Researcher: The target is H/ACA ribonucleoprotein complex subunit 2 from Panarthropoda: MVEEESKAEEMEVDGGGEGKVSYEDRLLYVTPIAKPMASKKLTKKIYKLIKKAKKQKGFLRAGLKDVSTRIRKGDRGIVILAGDAQPIDCMCHLPCVCEELNIPYCYTPSRQDLGFAMGTLRKVMMMQVLPNADYQDLYDKVAEEIAALPVPQ

The starting design is a 92-residue minibinder: SSIEYWEELGELMLDFVRYLEKNRGSDDEEYRREVRKFRREFKRLIREMKRHVKNKRALRRYVRLFFEWVLAKFPGSKEIEEMYEDLKEILN

Structure prediction before any mutation:
Amino acid sequence: MVEEESKAEEMEVDGGGEGKVSYEDRLLYVTPIAKPMASKKLTKKIYKLIKKAKKQKGFLRAGLKDVSTRIRKGDRGIVILAGDAQPIDCMCHLPCVCEELNIPYCYTPSRQDLGFAMGTLRKVMMMQVLPNADYQDLYDKVAEEIAALPVPQ
Amino acid sequence: SSIEYWEELGELMLDFVRYLEKNRGSDDEEYRREVRKFRREFKRLIREMKRHVKNKRALRRYVRLFFEWVLAKFPGSKEIEEMYEDLKEILN
């Protein structure tokens, strides 16, 4: 029953589980420390970018340890974190590392929606997207919009 | 690069929160002793990071956001309040 609803949503629209949850409703569960937060429009572009990157093997990374390891190895791709994770997970070291290395990063509202963009029903707390010729224009636009977000004071 | 310092701080913060969750409501001598051990470890690491990390503003913000959240989640702990005051002094 739950599996049927999830499959139907994957075929038709971006969304999580049974029924659609609006961006505005997702914001109700976002921790105040999840800054900078992508706007509704930017969030949609980020999910589109993730879906395109998923099609390119090796251009999408998920999980704190995997993302941290790739950054240590020199990857500087866009980092996305979920703002409805527990605050300690939102306050992981990645934002500070990204700021130091000039890696574009921001939060989107929902672990579940991040997972759906990647093609999984599991909640995804953070990920890194690497640039690729197949979506370079979208990647560059998203990176520019993220870089324009206010840095948390 | 100071990546390893940031990773060490994140791990210490996570360990501290896990300890506080597991010992929610405790106020015995063992609890106070363990919180004092965390206090010493935070102070050592923050002093080192103040000397070595480039983005001191990010360090001050990260510590502030973390401890404000901890104090909201685990209210009434004089030891945690004193720890945060110590770290603010170091970072001033």

How does it sit?

Modeller: All structures and binding changes here are computed predictions, not experimental observations. On binder helix 1, Ser2 and Trp6 hydrogen-bond to target Glu100, Ile3 and Trp6 lie against target Val97, and Glu7 forms a salt bridge with target Arg72. On helix 3, Arg61 pairs with target Glu99, and Tyr62 hydrogen-bonds to the target backbone from Met91 to His93. Binder Leu14, Val17, Phe66 and Trp69 gather around target Ile88. Each mutant is compared with the parent, the best design so far.

Researcher: Can tryptophan 6 to lysine be regarded as beneficial for engaging the target?

Modeller: No, it is predicted to be strongly detrimental. Lysine still touches target Cys96 and Val97 and forms a salt bridge with Glu100, but the pose shifts, and binder Phe66 and Trp69 leave target Ile88. A charge pair seems a poor replacement for the broad ring.

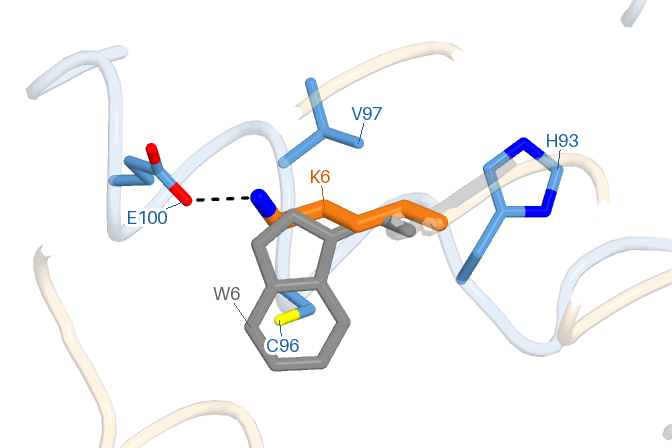
Tryptophan 6 to lysine, with the old side chain gray, the new one orange, and target His93, Cys96, Val97 and Glu100 blue. Here and below, any dashes link polar atoms that lie close in one sampled model; a bond that most other predictions lack is treated as absent in the text.

Researcher: Estimate whether tryptophan 6 to asparagine improves, impairs or maintains binding.

Modeller: It likely impairs predicted binding greatly. Asparagine reaches target Cys96 and Val97, but neither it nor binder Ser2 hydrogen-bonds to target Glu100. Tryptophan probably suits this spot by combining a large nonpolar face with a hydrogen-bond donor.

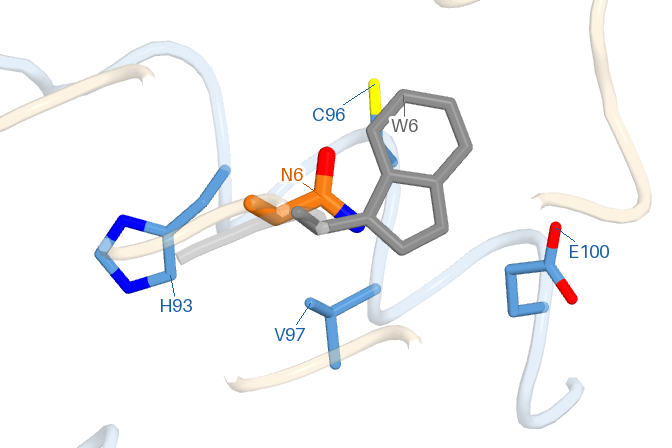
Tryptophan 6 to asparagine, beside target His93, Cys96, Val97 and Glu100.

Researcher: Does glutamate 7 to aspartate, with arginine 64 to tryptophan, make the binder less effective?

Modeller: Yes, less effective in the prediction. Aspartate keeps the salt bridge to target Arg72. Arg64 only grazes target Gln153, tryptophan there finds no lasting partner, and binder Arg61 loses its hydrogen bond to target Pro152. Either substitution could be responsible.

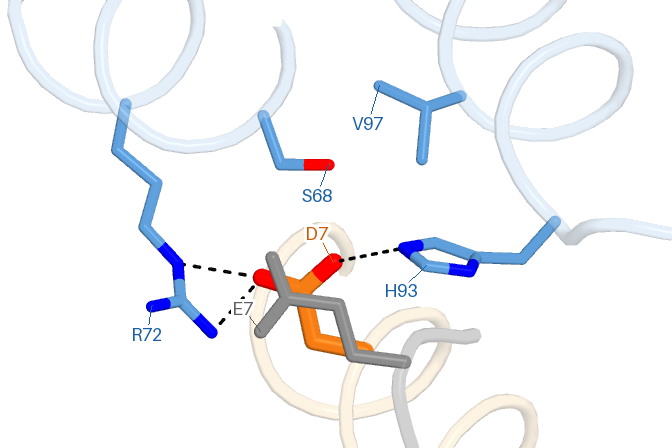
Glutamate 7 to aspartate, beside target Ser68, Arg72, His93 and Val97.

Researcher: Is glutamate 7 to tryptophan, with arginine 61 to histidine, beneficial?

Modeller: No, the pair is modelled as detrimental. Tryptophan trades its position's salt bridge for broad packing that includes target Ile71, Leu94 and Val97. Histidine gives up arginine's links to target Glu99 and Pro152, and binder Tyr62 loses backbone bonds. These losses may outweigh the new packing.

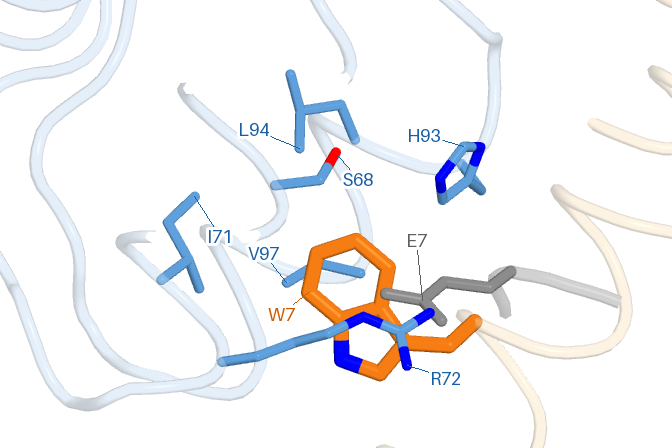
Glutamate 7 to tryptophan, among target Ser68, Ile71, Arg72, His93, Leu94 and Val97.

Researcher: Would glutamate 7 to lysine improve, impair or maintain binding?

Modeller: It likely maintains predicted binding. Lysine still rests against target His93, though it puts a positive charge near target Arg72. Tolerance of this reversal suggests the original salt bridge contributes little. The parent keeps glutamate.

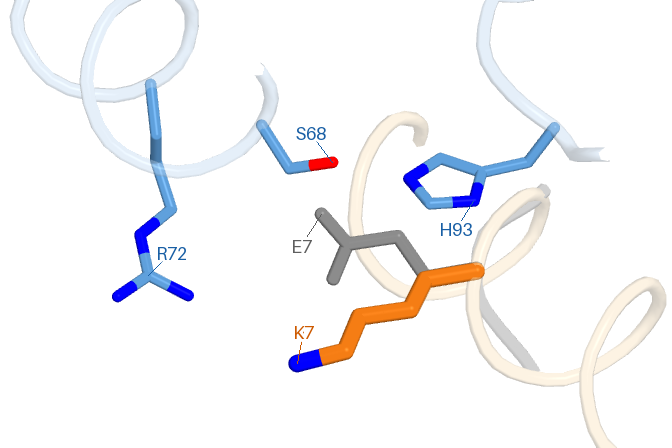
Glutamate 7 to lysine, near target Ser68, Arg72 and His93.

Researcher: Does methionine 13 to tryptophan render the binder less effective?

Modeller: Yes, it is expected to be less effective. Methionine brushes target Ile88, whereas tryptophan makes no stable contact, and binder Phe66 and Trp69 lose their hold on that residue. The bulky ring may disturb its neighbours.

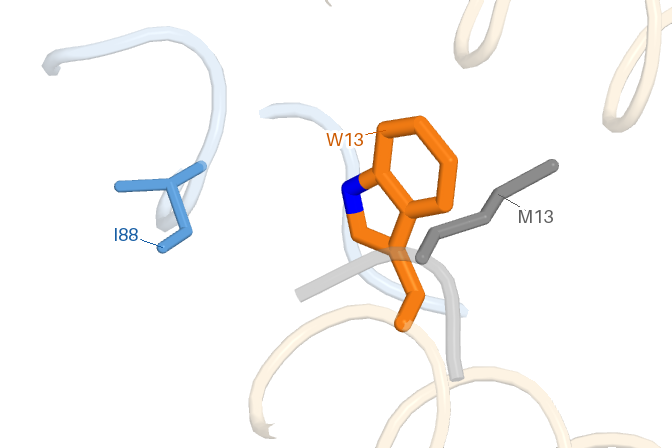
Methionine 13 to tryptophan, with target Ile88.

Researcher: Can isoleucine 3 to arginine, with glutamate 7 to aspartate, be considered beneficial?

Modeller: No, the prediction is strongly detrimental. Isoleucine's nonpolar contact with target Val97 and Leu101 gives way to a positive charge near target Arg76. Aspartate hydrogen-bonds to target His93 but lacks the Arg72 salt bridge. Lost packing and repulsion are plausible causes, though neither substitution is isolated.

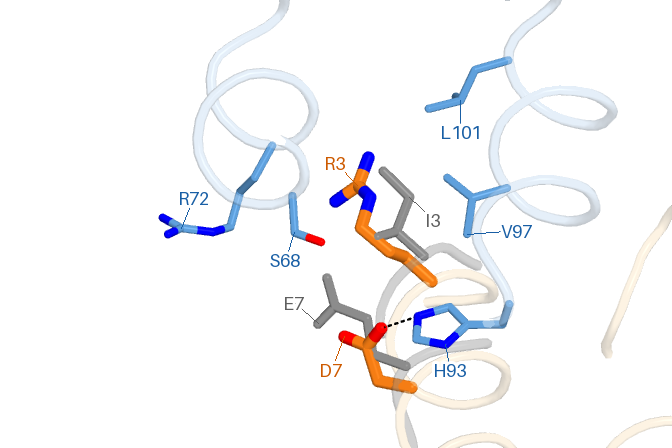
Isoleucine 3 to arginine and glutamate 7 to aspartate, with target Ser68, Arg72, His93, Val97 and Leu101.

Researcher: Estimate the effect of serine 2 to lysine with leucine 65 to aspartate.

Modeller: Predicted binding improves, and both substitutions enter the parent. Lysine lies against target Glu100, replacing serine's hydrogen bond. Aspartate drops leucine's contact with target Ile33 and only skims Met91. Target Glu100 gains a backbone hydrogen bond with binder Asn55 but loses its bond with binder Trp6. These exchanges do not clearly explain the gain.

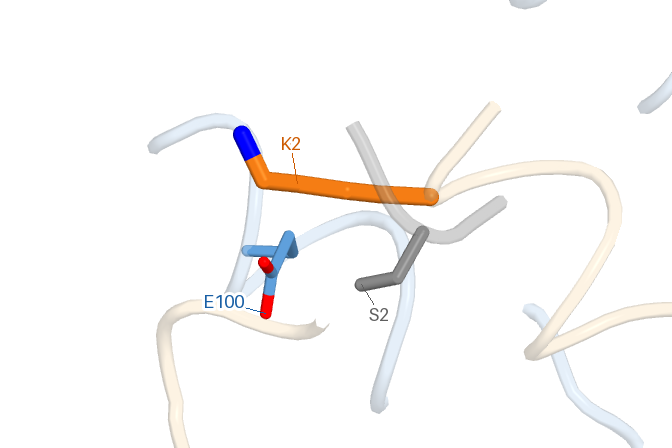
Serine 2 to lysine, beside target Glu100.

Researcher: Does arginine 61 to phenylalanine, with aspartate 65 to threonine, leave the binder less effective?

Modeller: Yes, less effective as modelled. Both new side chains touch target Ile33, but phenylalanine cannot supply arginine's salt bridge to target Glu99 or hydrogen bond to Pro152. Binder Lys54 and Asn55 also lose backbone bonds with target Glu100. Added packing apparently fails to compensate.

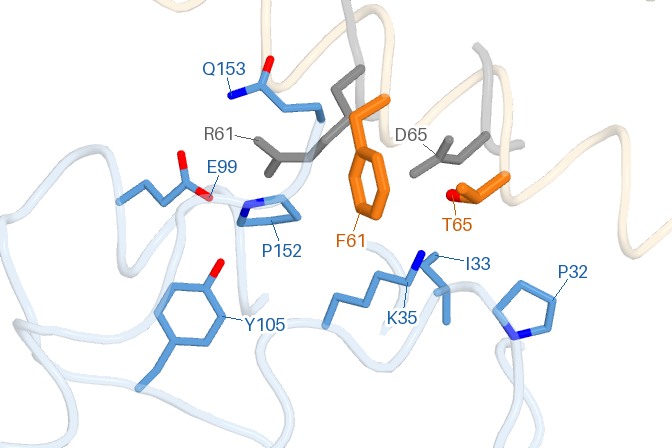
Arginine 61 to phenylalanine and aspartate 65 to threonine, with target Pro32, Ile33, Lys35, Glu99, Tyr105, Pro152 and Gln153.

Researcher: Does glutamate 7 to tyrosine, with arginine 64 to serine, benefit engagement?

Modeller: No, it is computed to be highly detrimental. Tyrosine replaces the salt bridge with packing across target Ser68, Arg72, His93 and Val97. Serine loses the hydrogen bond that Arg64 makes to target Gln153's backbone in this parent, and binder Lys2 leaves target Glu100. The two effects cannot be separated.

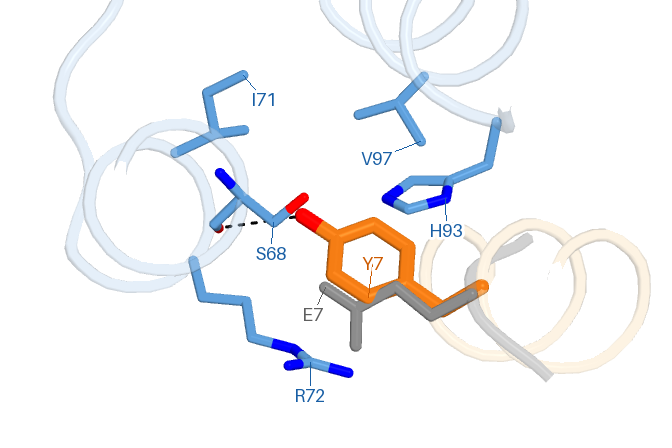
Glutamate 7 to tyrosine, among target Ser68, Ile71, Arg72, His93 and Val97.

Researcher: Is lysine 54 to histidine likely to improve, impair or maintain binding?

Modeller: It is predicted to maintain it. Both residues make the same backbone hydrogen bond from this loop to target Glu100, which probably explains why the swap matters little. Lysine stays.

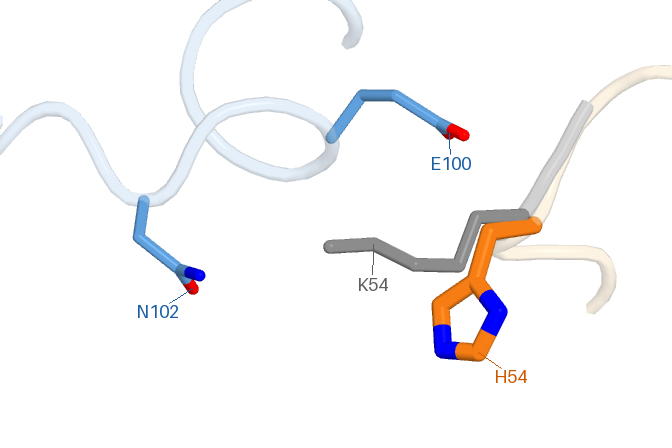
Lysine 54 to histidine, near target Glu100 and Asn102.

Researcher: Does arginine 61 to serine make the binder less effective?

Modeller: Yes, predicted binding is weaker. Serine hydrogen-bonds to target Gln153's backbone but loses Glu99 and Pro152. Binder Arg57 picks up both partners without rescuing the mutant, suggesting that arginine's reach, charge and packing matter at position 61 itself.

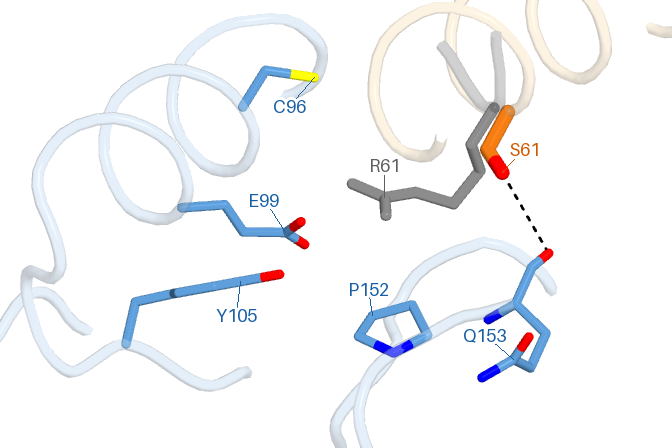
Arginine 61 to serine, with target Cys96, Glu99, Tyr105, Pro152 and Gln153.

Researcher: Can glutamate 7 to glutamine, with tyrosine 62 to tryptophan, be regarded as beneficial?

Modeller: No, it is predicted to be very detrimental. Glutamine holds target Arg72 by a hydrogen bond instead of a salt bridge. Tryptophan keeps the backbone bond to target Met91 but loses tyrosine's packing against Met91 and Cys92. It may fit poorly, though the contacts hardly explain so large a drop.

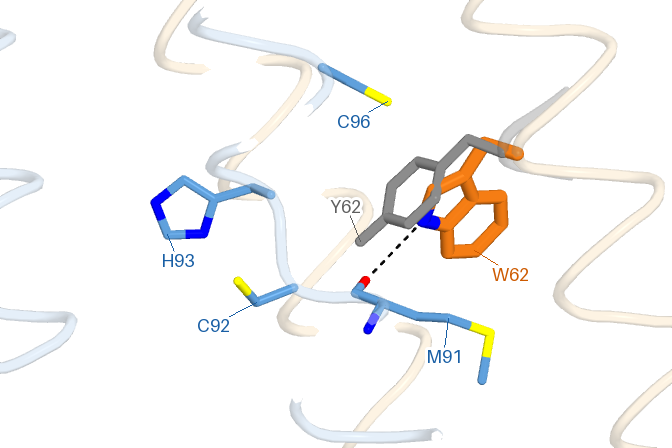
Tyrosine 62 to tryptophan, beside target Met91, Cys92, His93 and Cys96.

Researcher: Estimate how isoleucine 46 to valine, with tyrosine 62 to arginine, affects binding.

Modeller: It likely improves modelled binding, and this mutant becomes the parent. Arginine retains contact with target Met91 and Cys96 and adds a backbone hydrogen bond to Cys92; its flexible chain and donor groups plausibly suit backbone carbonyls. Binder Trp6 regains its bond to target Glu100, and binder Glu4 pairs with target Arg72. Position 46 has no lasting target contact either way, but valine could contribute indirectly.

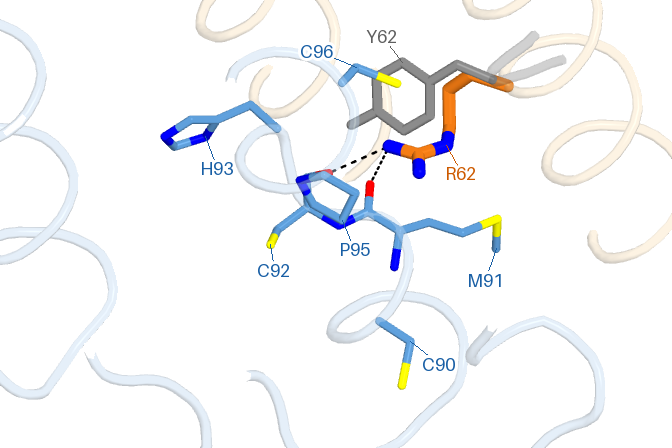
Tyrosine 62 to arginine, with target Cys90, Met91, Cys92, His93, Pro95 and Cys96.

Researcher: Does tryptophan 6 to tyrosine, with glutamate 7 to tyrosine, render the binder less effective?

Modeller: Yes, far less effective by prediction. Tyr6 keeps target Cys96 and Val97 but loses Glu100, while Tyr7 again exchanges the salt bridge for packing. This fits a preference for tryptophan at position 6, although Tyr7 may share the blame.

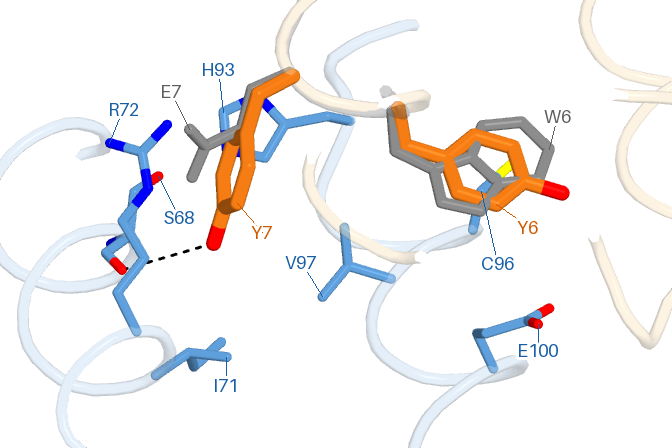
Tryptophan 6 to tyrosine and glutamate 7 to tyrosine, with target Ser68, Ile71, Arg72, His93, Cys96, Val97 and Glu100.

Researcher: Is glutamate 7 to glutamine, with leucine 14 to methionine, beneficial?

Modeller: No, it is expected to be detrimental. Glutamine again swaps the salt bridge to target Arg72 for a hydrogen bond, and methionine meets target Ile88 more fully than the parent's leucine. Since lysine is tolerated at position 7, these contacts leave the decline unexplained.

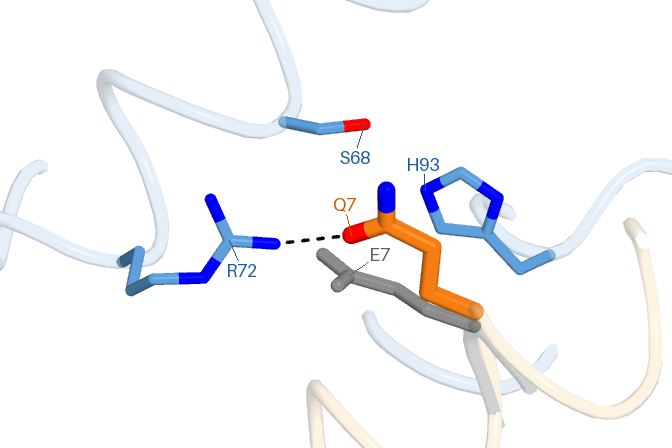
Glutamate 7 to glutamine, near target Ser68, Arg72 and His93.

Researcher: Would glycine 10 to tyrosine improve, impair or maintain binding?

Modeller: It likely improves predicted binding, and the substitution is kept. Glycine makes no stable contact, whereas tyrosine reaches target Leu64, Ile88, Met91, Cys92 and His93. The ring appears to fill a vacant, largely nonpolar space. Binder Asn55 also gains a hydrogen bond to target Glu99.

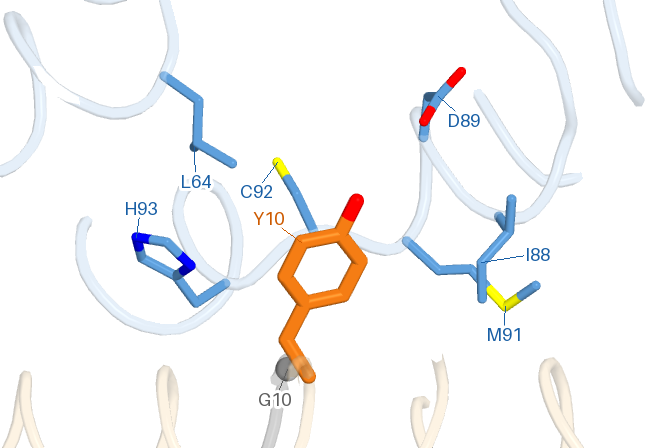
Glycine 10 to tyrosine, among target Leu64, Ile88, Asp89, Met91, Cys92 and His93.

Researcher: Which design is best overall?

Modeller: That last mutant, which carries Lys2, Tyr10, Val46, Arg62 and Asp65. Its predicted binding is far better than the starting design's, and its interface is modelled with confidence. Its sequence is: SKIEYWEELYELMLDFVRYLEKNRGSDDEEYRREVRKFRREFKRLVREMKRHVKNKRALRRRVRDFFEWVLAKFPGSKEIEEMYEDLKEILN

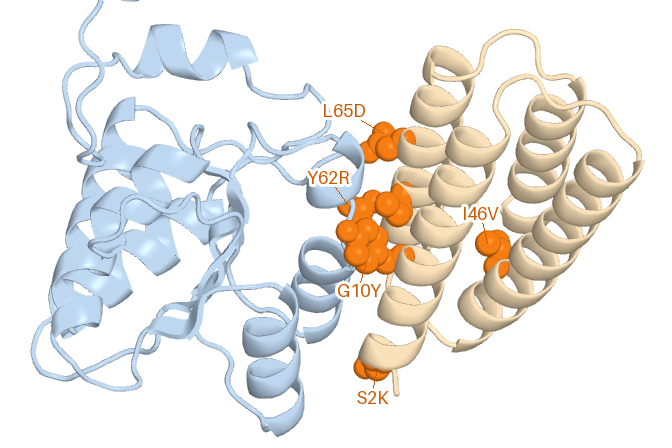
The final complex, with the target pale blue, the binder pale orange, and side chains that differ from the start as orange spheres.

Researcher: What does this target want from a binder?

Modeller: On helix 1, the predictions favor tryptophan at position 6, covering target Cys96 and Val97 while bonding to Glu100, and tyrosine at position 10, against target Leu64, Ile88 and Met91. A nonpolar residue at position 3 probably helps too. On helix 3, they favor arginine at 61 for target Glu99 and Pro152, with aromatic binder Phe66 and Trp69 left in place around target Ile88. Binder Arg62, which bonds to the target backbone, is supported only together with Val46, as Lys2 is with Asp65.

The predictions argue against shrinking position 6, removing arginine from 61 or putting tryptophan at 13, and more tentatively against a positive charge at 3. Position 7 tolerates charge reversal, yet every mutant with an aromatic ring there fares worse, always alongside another substitution. Extra contact alone does not ensure better predicted binding.